Designing a nanobody against a DUF2442 domain-containing protein

The target, a DUF2442 domain-containing protein from the Terrabacteria group: MDSRFMPEVLQAVPGDGYVIYAYFNDGTVRRYDAAKLVQKGGVFARLKERAFFTAALTVMNGTAAWDVTGTRDAAQCIDIDPFVLYESPVVPDPLERADTPGDHACTMKVDAENT

The starting nanobody binder, numbered sequentially along its chain: QVQLQESGGGLVQPGGSLRLSCAASGFTFSDYSMSWVRQAPGEGREWVSYINPDGSFTYYADSVKGRFTIARDNVKNTLYLLMDSLKSDDTAVYYCARRNSEGGYLGNSDDRYVWGQGTQVTVSS

Folding the sequences together gives this model.
Amino acid sequence: MDSRFMPEVLQAVPGDGYVIYAYFNDGTVRRYDAAKLVQKGGVFARLKERAFFTAALTVMNGTAAWDVTGTRDAAQCIDIDPFVLYESPVVPDPLERADTPGDHACTMKVDAENT
Amino acid sequence: QVQLQESGGGLVQPGGSLRLSCAASGFTFSDYSMSWVRQAPGEGREWVSYINPDGSFTYYADSVKGRFTIARDNVKNTLYLLMDSLKSDDTAVYYCARRNSEGGYLGNSDDRYVWGQGTQVTVSS
């Protein structure tokens, strides 16, 4: 077994606002609000762009990261200390919801026009 | 300049105790999370323990949980590792490490930390 143990993020999923969900190797899901990181300015100002925030979020170097260049260059990512993510509150897995966010809207629209 | 200096290592018998210290200078110590990391001969680095800036959250590797205690004194700018019930498997060089920021725009993983020079802990009869 490798003796370089530390908490490792296996998956990162964007939430509402500046929230992300980090899925750790111990099976927990942690909810982290990146609002303070966004306020640092400079390269972090890109996190205010919703399209970048959601599309660039990935896992690099064992933690949640945003792929700034789109080339998965570990030297050009914005990452978060995995221990900061690990100290964040444990939450239920947001991907295990009973339905997708859009399904109820489509169902209601169809019934209003045909019911 | 940012400096981390470990001390308090030495030779102890199994079951013994040691207190390691890490004196920090050149930065606002209370703004940074800190870790203890150890490396035995011929092995990779093992993250032993972590403490957040105000000390409200700590983490321990399973191999040391219940035996080691991490602490910080933000007035004296010093990080501690209190080691009890030492075993031969605890023999290693112990480093304190500072993460450069909560989030960063960094290269490889070694550039994310500032490291001390280490202090040797040897547990043998």
């Amino acid at each position: 077994m490798d003796s370089r143990f530390m908490p490792e993020v296996l998956q990162a999923v964007p939430g509402d606002g500046y929230v992300i969900y980090a899925y750790f190797n111990d099976g927990t899901v942690r909810r982290y609000d990146a609002a303070k990181l966004v306020q640092k300015g400079g390269v972090f100002a890109r996190l205010k762009e919703r399209a970048f925030f959601t599309a660039a979020l990935t896992v690099m170097n064992g933690t949640a990261a945003w792929d700034v260049t789109g080339t998965r260059d570990a030297a050009q990512c914005i990452d978060i200390d995995p221990f900061v993510l690990y100290e964040s509150p444990v939450v239920p897995d947001p991907l295990e919801r009973a339905d997708t966010p859009g399904d109820h809207a489509c169902t209601m629209k169809v019934d209003a026009e045909n019911t | 300049q940012v400096q981390l200096q470990e001390s308090g290592g030495g030779l102890v018998q199994p079951g013994g105790s040691l207190r390691l210290s890490c004196a920090a200078s050149g930065f606002t110590f209370s703004d940074y999370s800190m870790s203890w990391v150890r490396q035995a001969p011929g092995e990779g680095r093992e993250w032993v323990s972590y403490i957040n800036p105000d000390g409200s959250f700590t983490y321990y590797a399973d191999s040391v949980k219940g035996r080691f205690t991490i602490a910080r004194d933000n007035v004296k700018n010093t990080l501690y590792l209190l080691m009890d019930s030492l075993k031969s498997d605890d023999t290693a060089v112990y480093y304190c490490a500072r993460r450069n920021s909560e989030g960063g725009y960094l290269g490889n993983s070694d550039d994310r930390y500032v490291w001390g020079q280490g202090t040797q802990v040897t547990v043998s009869s």

Every structure here is modeled, and every effect on binding is predicted rather than measured.

1. Does Y105M/Y113D strengthen or weaken the modeled complex? Weakens it greatly, so the starting nanobody remains the parent, the best design so far. In the binder's CDR3 loop, Y105 grazes target Q76, C77 and I78, while Y113 grazes target M6 and D81. With both rings replaced, the binder has no reliable placement, which such light contacts do not explain.

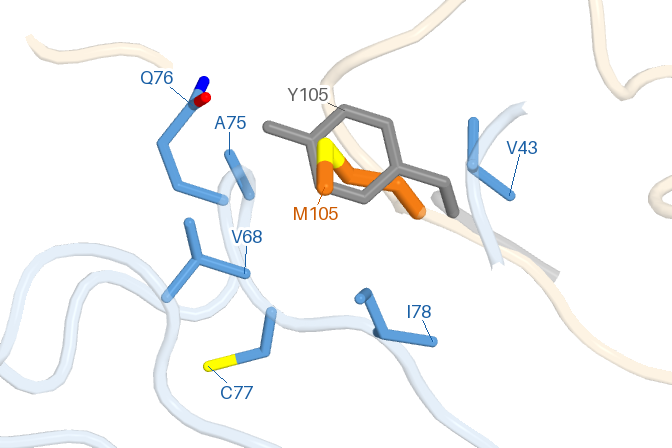
Y105M near target Q76, C77 and I78, with the old side chain gray, the new one orange and target residues blue. Throughout, dashed lines are the polar contacts of just the one model drawn; a bond that most other predictions lack is treated as absent in the text.

2. Is L106Y/S109M predicted to strengthen or weaken binding? Predicted to strengthen it, and this design becomes the parent. Tyrosine at CDR3 position 106 brushes target A75, Q76 and C77 just as leucine does. Methionine at 109 just reaches target N61, where serine has no lasting contact. The larger side chains may cover more surface, but neither change can take the credit alone.

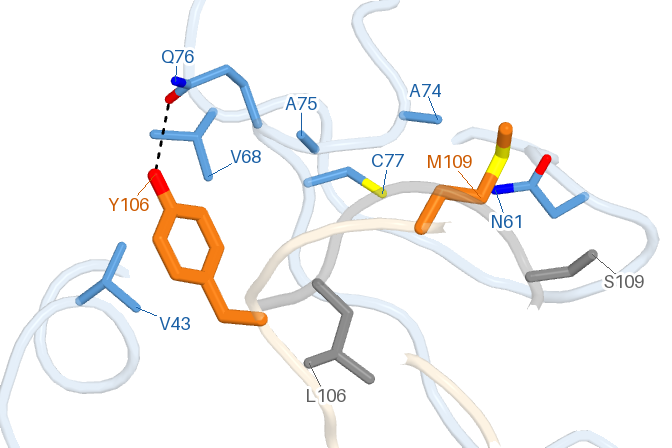
L106Y/S109M with target N61, A75, Q76 and C77.

3. How does Y59R/Y106L look for binding? Very poor; predicted binding deteriorates sharply, and the parent stays. In CDR2, Y59 rests against target P7, F83 and Y86, whereas arginine keeps only F83. The binder shifts, and its L106 meets target M60, N61, A74 and D79 and makes a backbone hydrogen bond to C77. Losing an aromatic ring from a nonpolar patch plausibly contributes to the drop.

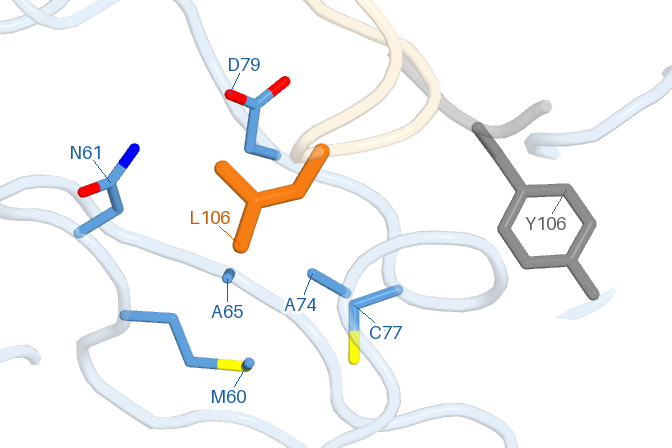
Y106L near target M60, N61, C77 and D79, with the old binder laid onto the new pose.

4. Is F57M/Y106Q likely to hurt the interaction? Yes, it is predicted to hurt badly, and neither change is kept. In the parent, F57 of CDR2 lies against target Y86 and E87, and binder Y106 skims target A75 to C77. The variant finds no dependable pose. Flexible side chains may be poor substitutes for these flat rings, though the two effects cannot be separated.

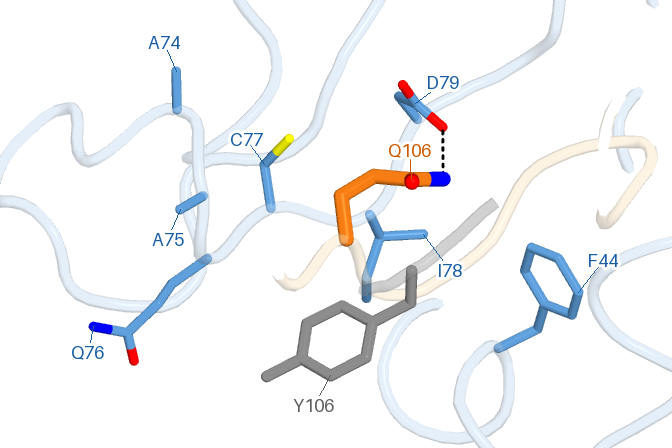
Y106Q beside the target stretch from A74 to D79.

5. Assume N52R/Y105R is introduced. Is binding predicted to drop? Yes, it is, so the parent stands. In CDR2, R52 turns asparagine's faint contact with target E87 into a salt bridge, but binder Y50 loses its hydrogen bond to that glutamate. At 105, light contacts with target F44, C77 and I78 give way to light ones with V43 and C77. The salt bridge may merely displace an existing interaction.

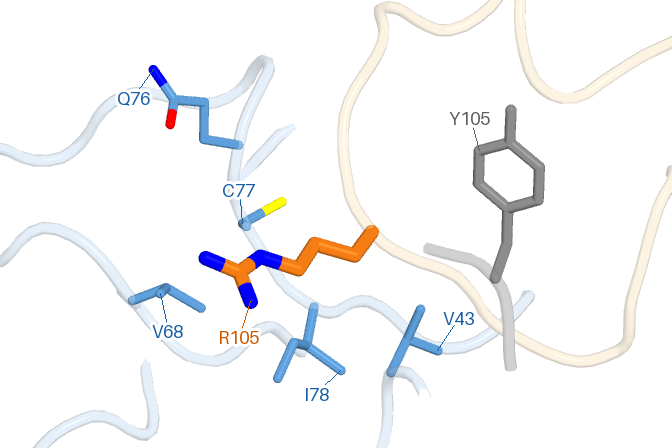
Y105R near target V43, C77 and I78, with the old binder overlaid on the new pose.

6. Does S35L/N108V strengthen or weaken the predicted complex? Weakens it, and the pair is dropped. In CDR1, leucine presses on target F83, which serine hardly reaches, while binder position 108 has no steady contact either way. Binder Y50, A61 and Y113 gain contacts, but R99 loses its salt bridge with target D79. That loss may outweigh the added packing.

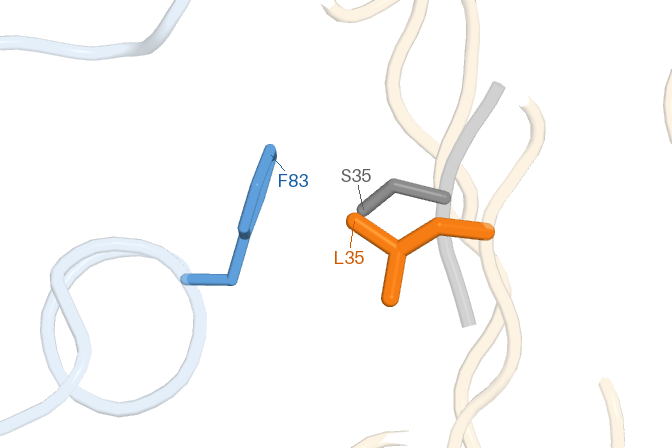
S35L next to target F83.

7. Is G103D/N108G predicted to strengthen or weaken binding? Predicted to strengthen it, and both changes are carried forward. Binder G103 only brushes target D79 to D81, whereas aspartate forms a salt bridge with target K40. Position 108, previously unengaged, makes a backbone hydrogen bond to target C77. The pose moves: binder N52, G104 and Y105 gain hydrogen bonds to target E87, D81 and Y32 respectively, while R99 gives up its salt bridge to target D79. A complementary charge and a flexible glycine may together let CDR3 settle differently.

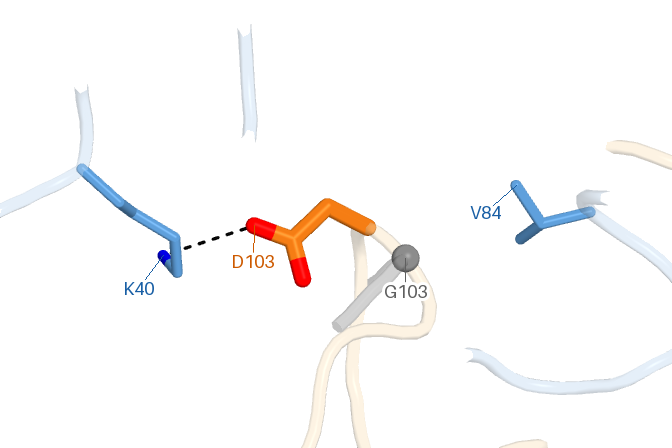
G103D with target K40 and V84.

8. How does E102L/G107V look for binding? Very poor, with a large predicted loss, so the parent is unchanged. Neither glutamate nor leucine at binder position 102 holds a target contact. Binder G107 lies lightly against target V43, F44, C77 and I78, and valine grazes all but F44. A branched side chain may fit awkwardly here, or losing the charge at 102 may disturb the loop; the contacts do not decide.

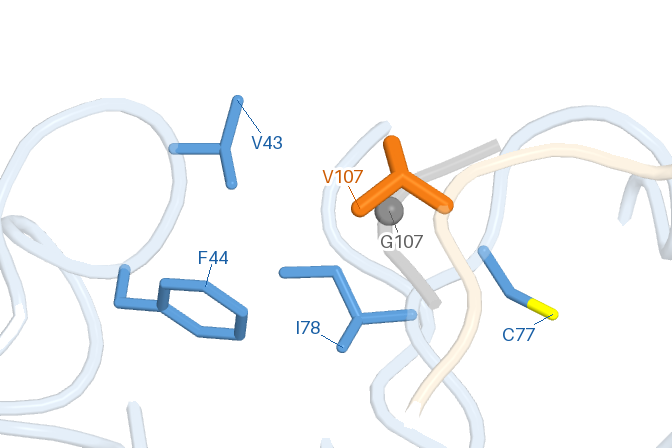
G107V among target V43, F44, C77 and I78.

9. Would you expect F57E/Y59R to hurt the interaction? Yes, the predicted damage is severe, and the design is set aside. The parent's two CDR2 rings together cover target P7, F83, Y86 and E87, and without them the binder cannot be placed with confidence. Charged side chains probably suit this largely nonpolar patch badly, and a glutamate at 57 could also repel target E87.

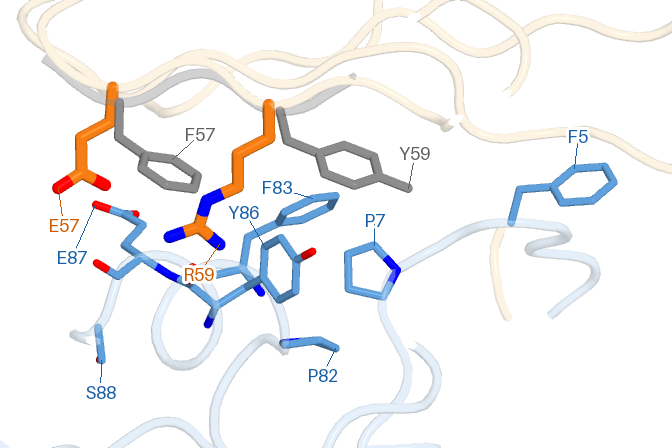
F57E/Y59R near target P7, F83, Y86 and E87, with the variant laid onto the earlier design's pose.

10. Suppose we make Y106L/G107S. Is binding predicted to drop? Yes, steeply, and the parent stays. Binder position 106 loses its backbone hydrogen bond to target D79, leaving only glancing contacts. Serine at 107 brushes target A75, C77 and D79, losing glycine's contacts with V43, F44 and I78. Binder Y105 also parts from target Y32 and L37, suggesting that this stretch of CDR3 sits less well.

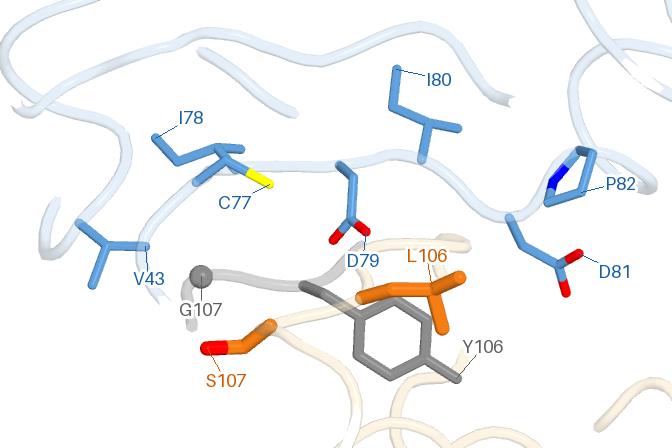
Y106L/G107S with target V43 and the stretch from C77 to P82.

11. Does Y106L alone strengthen or weaken the modeled complex? Weakens it greatly, so tyrosine is retained. Leucine preserves the backbone hydrogen bond to target D79 and even adds packing against D79, I80 and D81. Next door, binder Y105 trades target Y32 and L37 for V43 and I78. The tyrosine at 106 may help shape the loop, since its direct contacts do not explain its advantage.

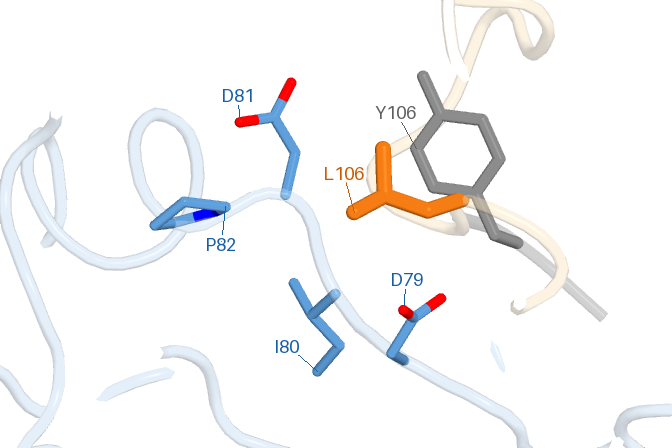
Y106L beside target D79, I80, D81 and P82.

12. Is Y105V predicted to strengthen or weaken binding? Neither; predicted binding stays about the same, and the parent keeps Y105. That tyrosine hydrogen-bonds to target Y32 and nestles against L37, K40, F44 and I80. Valine retains only L37 and F44. Hydrophobic contact with those two may be most of what this position needs, and the hydrogen bond appears dispensable.

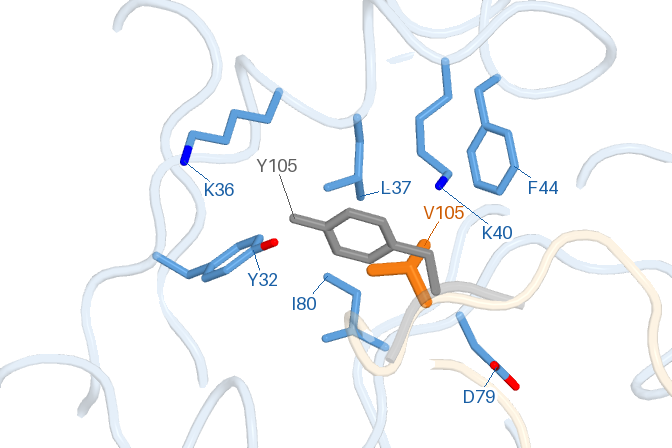
Y105V among target Y32, L37, K40, F44 and I80.

13. How does G107A look for binding? Promising: predicted binding improves, and this design becomes the parent. Where glycine only skims target V43, F44, C77 and I78, alanine sits firmly against V43 and F44, although binder framework residue E46 loses its contact with target F5. A methyl group probably fills a small hydrophobic space without valine's bulk or serine's polarity.

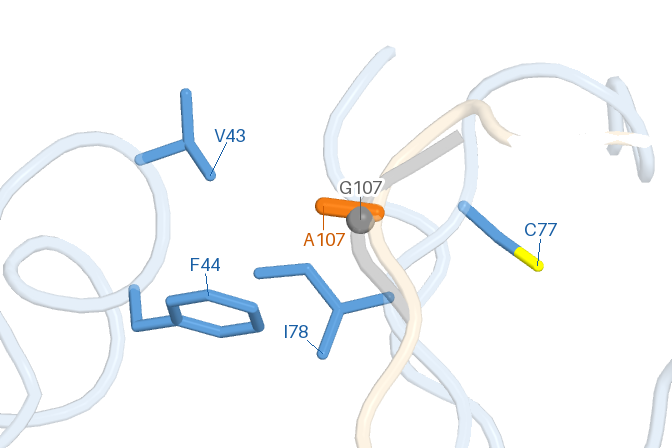
G107A with target V43, F44, C77 and I78.

14. Is D103G/Y106L likely to hurt the interaction? Yes, it is predicted to do great harm, and neither change is kept. Glycine at 103 gives up the salt bridge with target K40, and the binder slides. The backbone hydrogen bond from binder position 106 moves from target D79 to C77, that from G104 moves from target D81 to D79, and E102 takes over target D81. The salt bridge may help hold the loop in register, but Y106L is already costly alone.

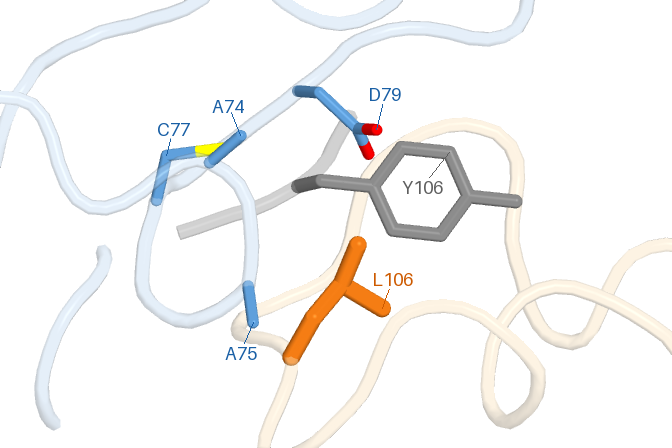
Y106L near target A74, A75, C77 and D79, with the old binder laid onto the new pose.

15. Assume G108L is introduced. Is binding predicted to drop? Yes, it is, and glycine stays. Leucine keeps the backbone hydrogen bond to target C77 and adds packing against V43, Q76 and C77. Elsewhere, binder Y106 gains contact with target D81, while binder N52 loses its hydrogen bond to target E87. Glycine's backbone freedom may be worth more here than extra contact.

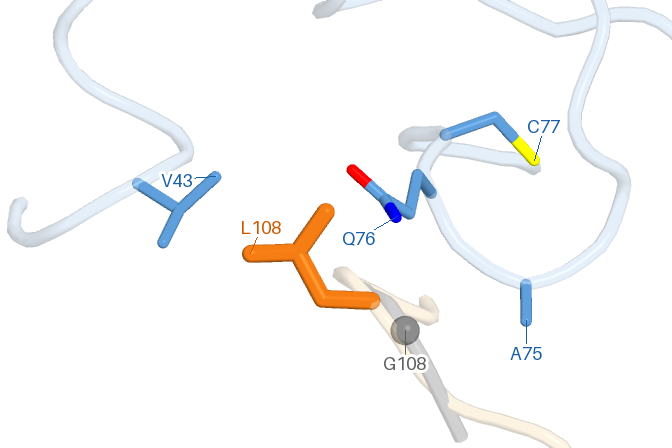
G108L beside target V43, A75, Q76 and C77.

16. Does Y50W/Y105M strengthen or weaken the predicted complex? Weakens it greatly, leaving the parent in place. In CDR2, tryptophan still touches target F83 and E87, but hydrogen-bonds to D81 instead of E87. Methionine at 105 leaves the target's L37 and F44 patch for Q76. The binder shifts, forming different salt bridges but losing those contacts that join its F57, R99 and G108 to target Y86, D81 and C77 respectively. The bulkier ring may drive the move, though neither change is tested alone.

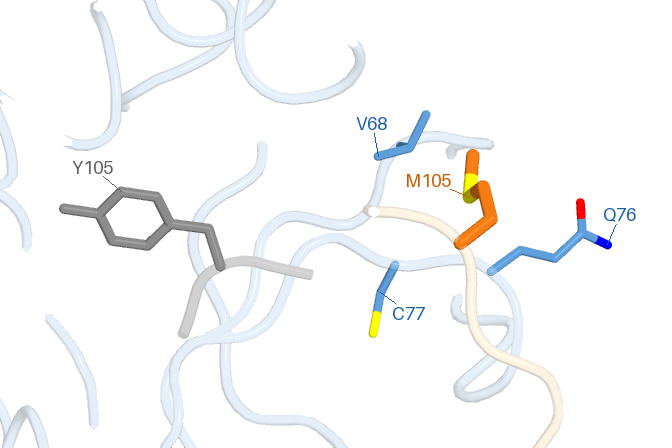
Y105M near target V68, Q76 and C77, with the old binder overlaid on the new pose.

The best design overall is design 13, which carries G103D/L106Y/G107A/N108G/S109M. It is predicted to bind far better than the starting nanobody, and its interface is modeled with confidence.

Its sequence: QVQLQESGGGLVQPGGSLRLSCAASGFTFSDYSMSWVRQAPGEGREWVSYINPDGSFTYYADSVKGRFTIARDNVKNTLYLLMDSLKSDDTAVYYCARRNSEDGYYAGMDDRYVWGQGTQVTVSS

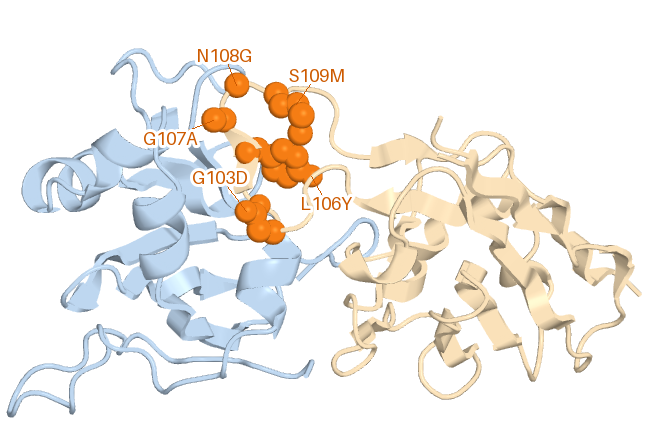
The whole final complex, with the target pale blue, the binder pale orange and side chains that differ from the start as orange spheres.

So what does this target want from a binder? The predictions favor aromatic cover for the target patch around F83 and Y86, supplied by binder W47, Y50, F57 and Y59, with Y50 and N52 hydrogen-bonding to target E87. They also favor a CDR3 whose backbone pairs with the target's, joining binder G104, Y106 and G108 to target D81, D79 and C77. Complementary charges surround that pairing: binder D103 meets target K40, and binder R99 and R112 meet target D81 and D79.

Within CDR3, the predictions prefer tyrosine at 106, alanine at 107 against target V43 and F44, and glycine at 108, while 105 accepts either tyrosine or valine. Binder M109 is carried along with no evidence of its separate worth. They disfavor leucine at 106 or 108, even where it adds contacts, and, on the evidence of paired changes only, replacing the rings at 57 and 59 with charged or flexible side chains, enlarging 50, or putting valine at 107.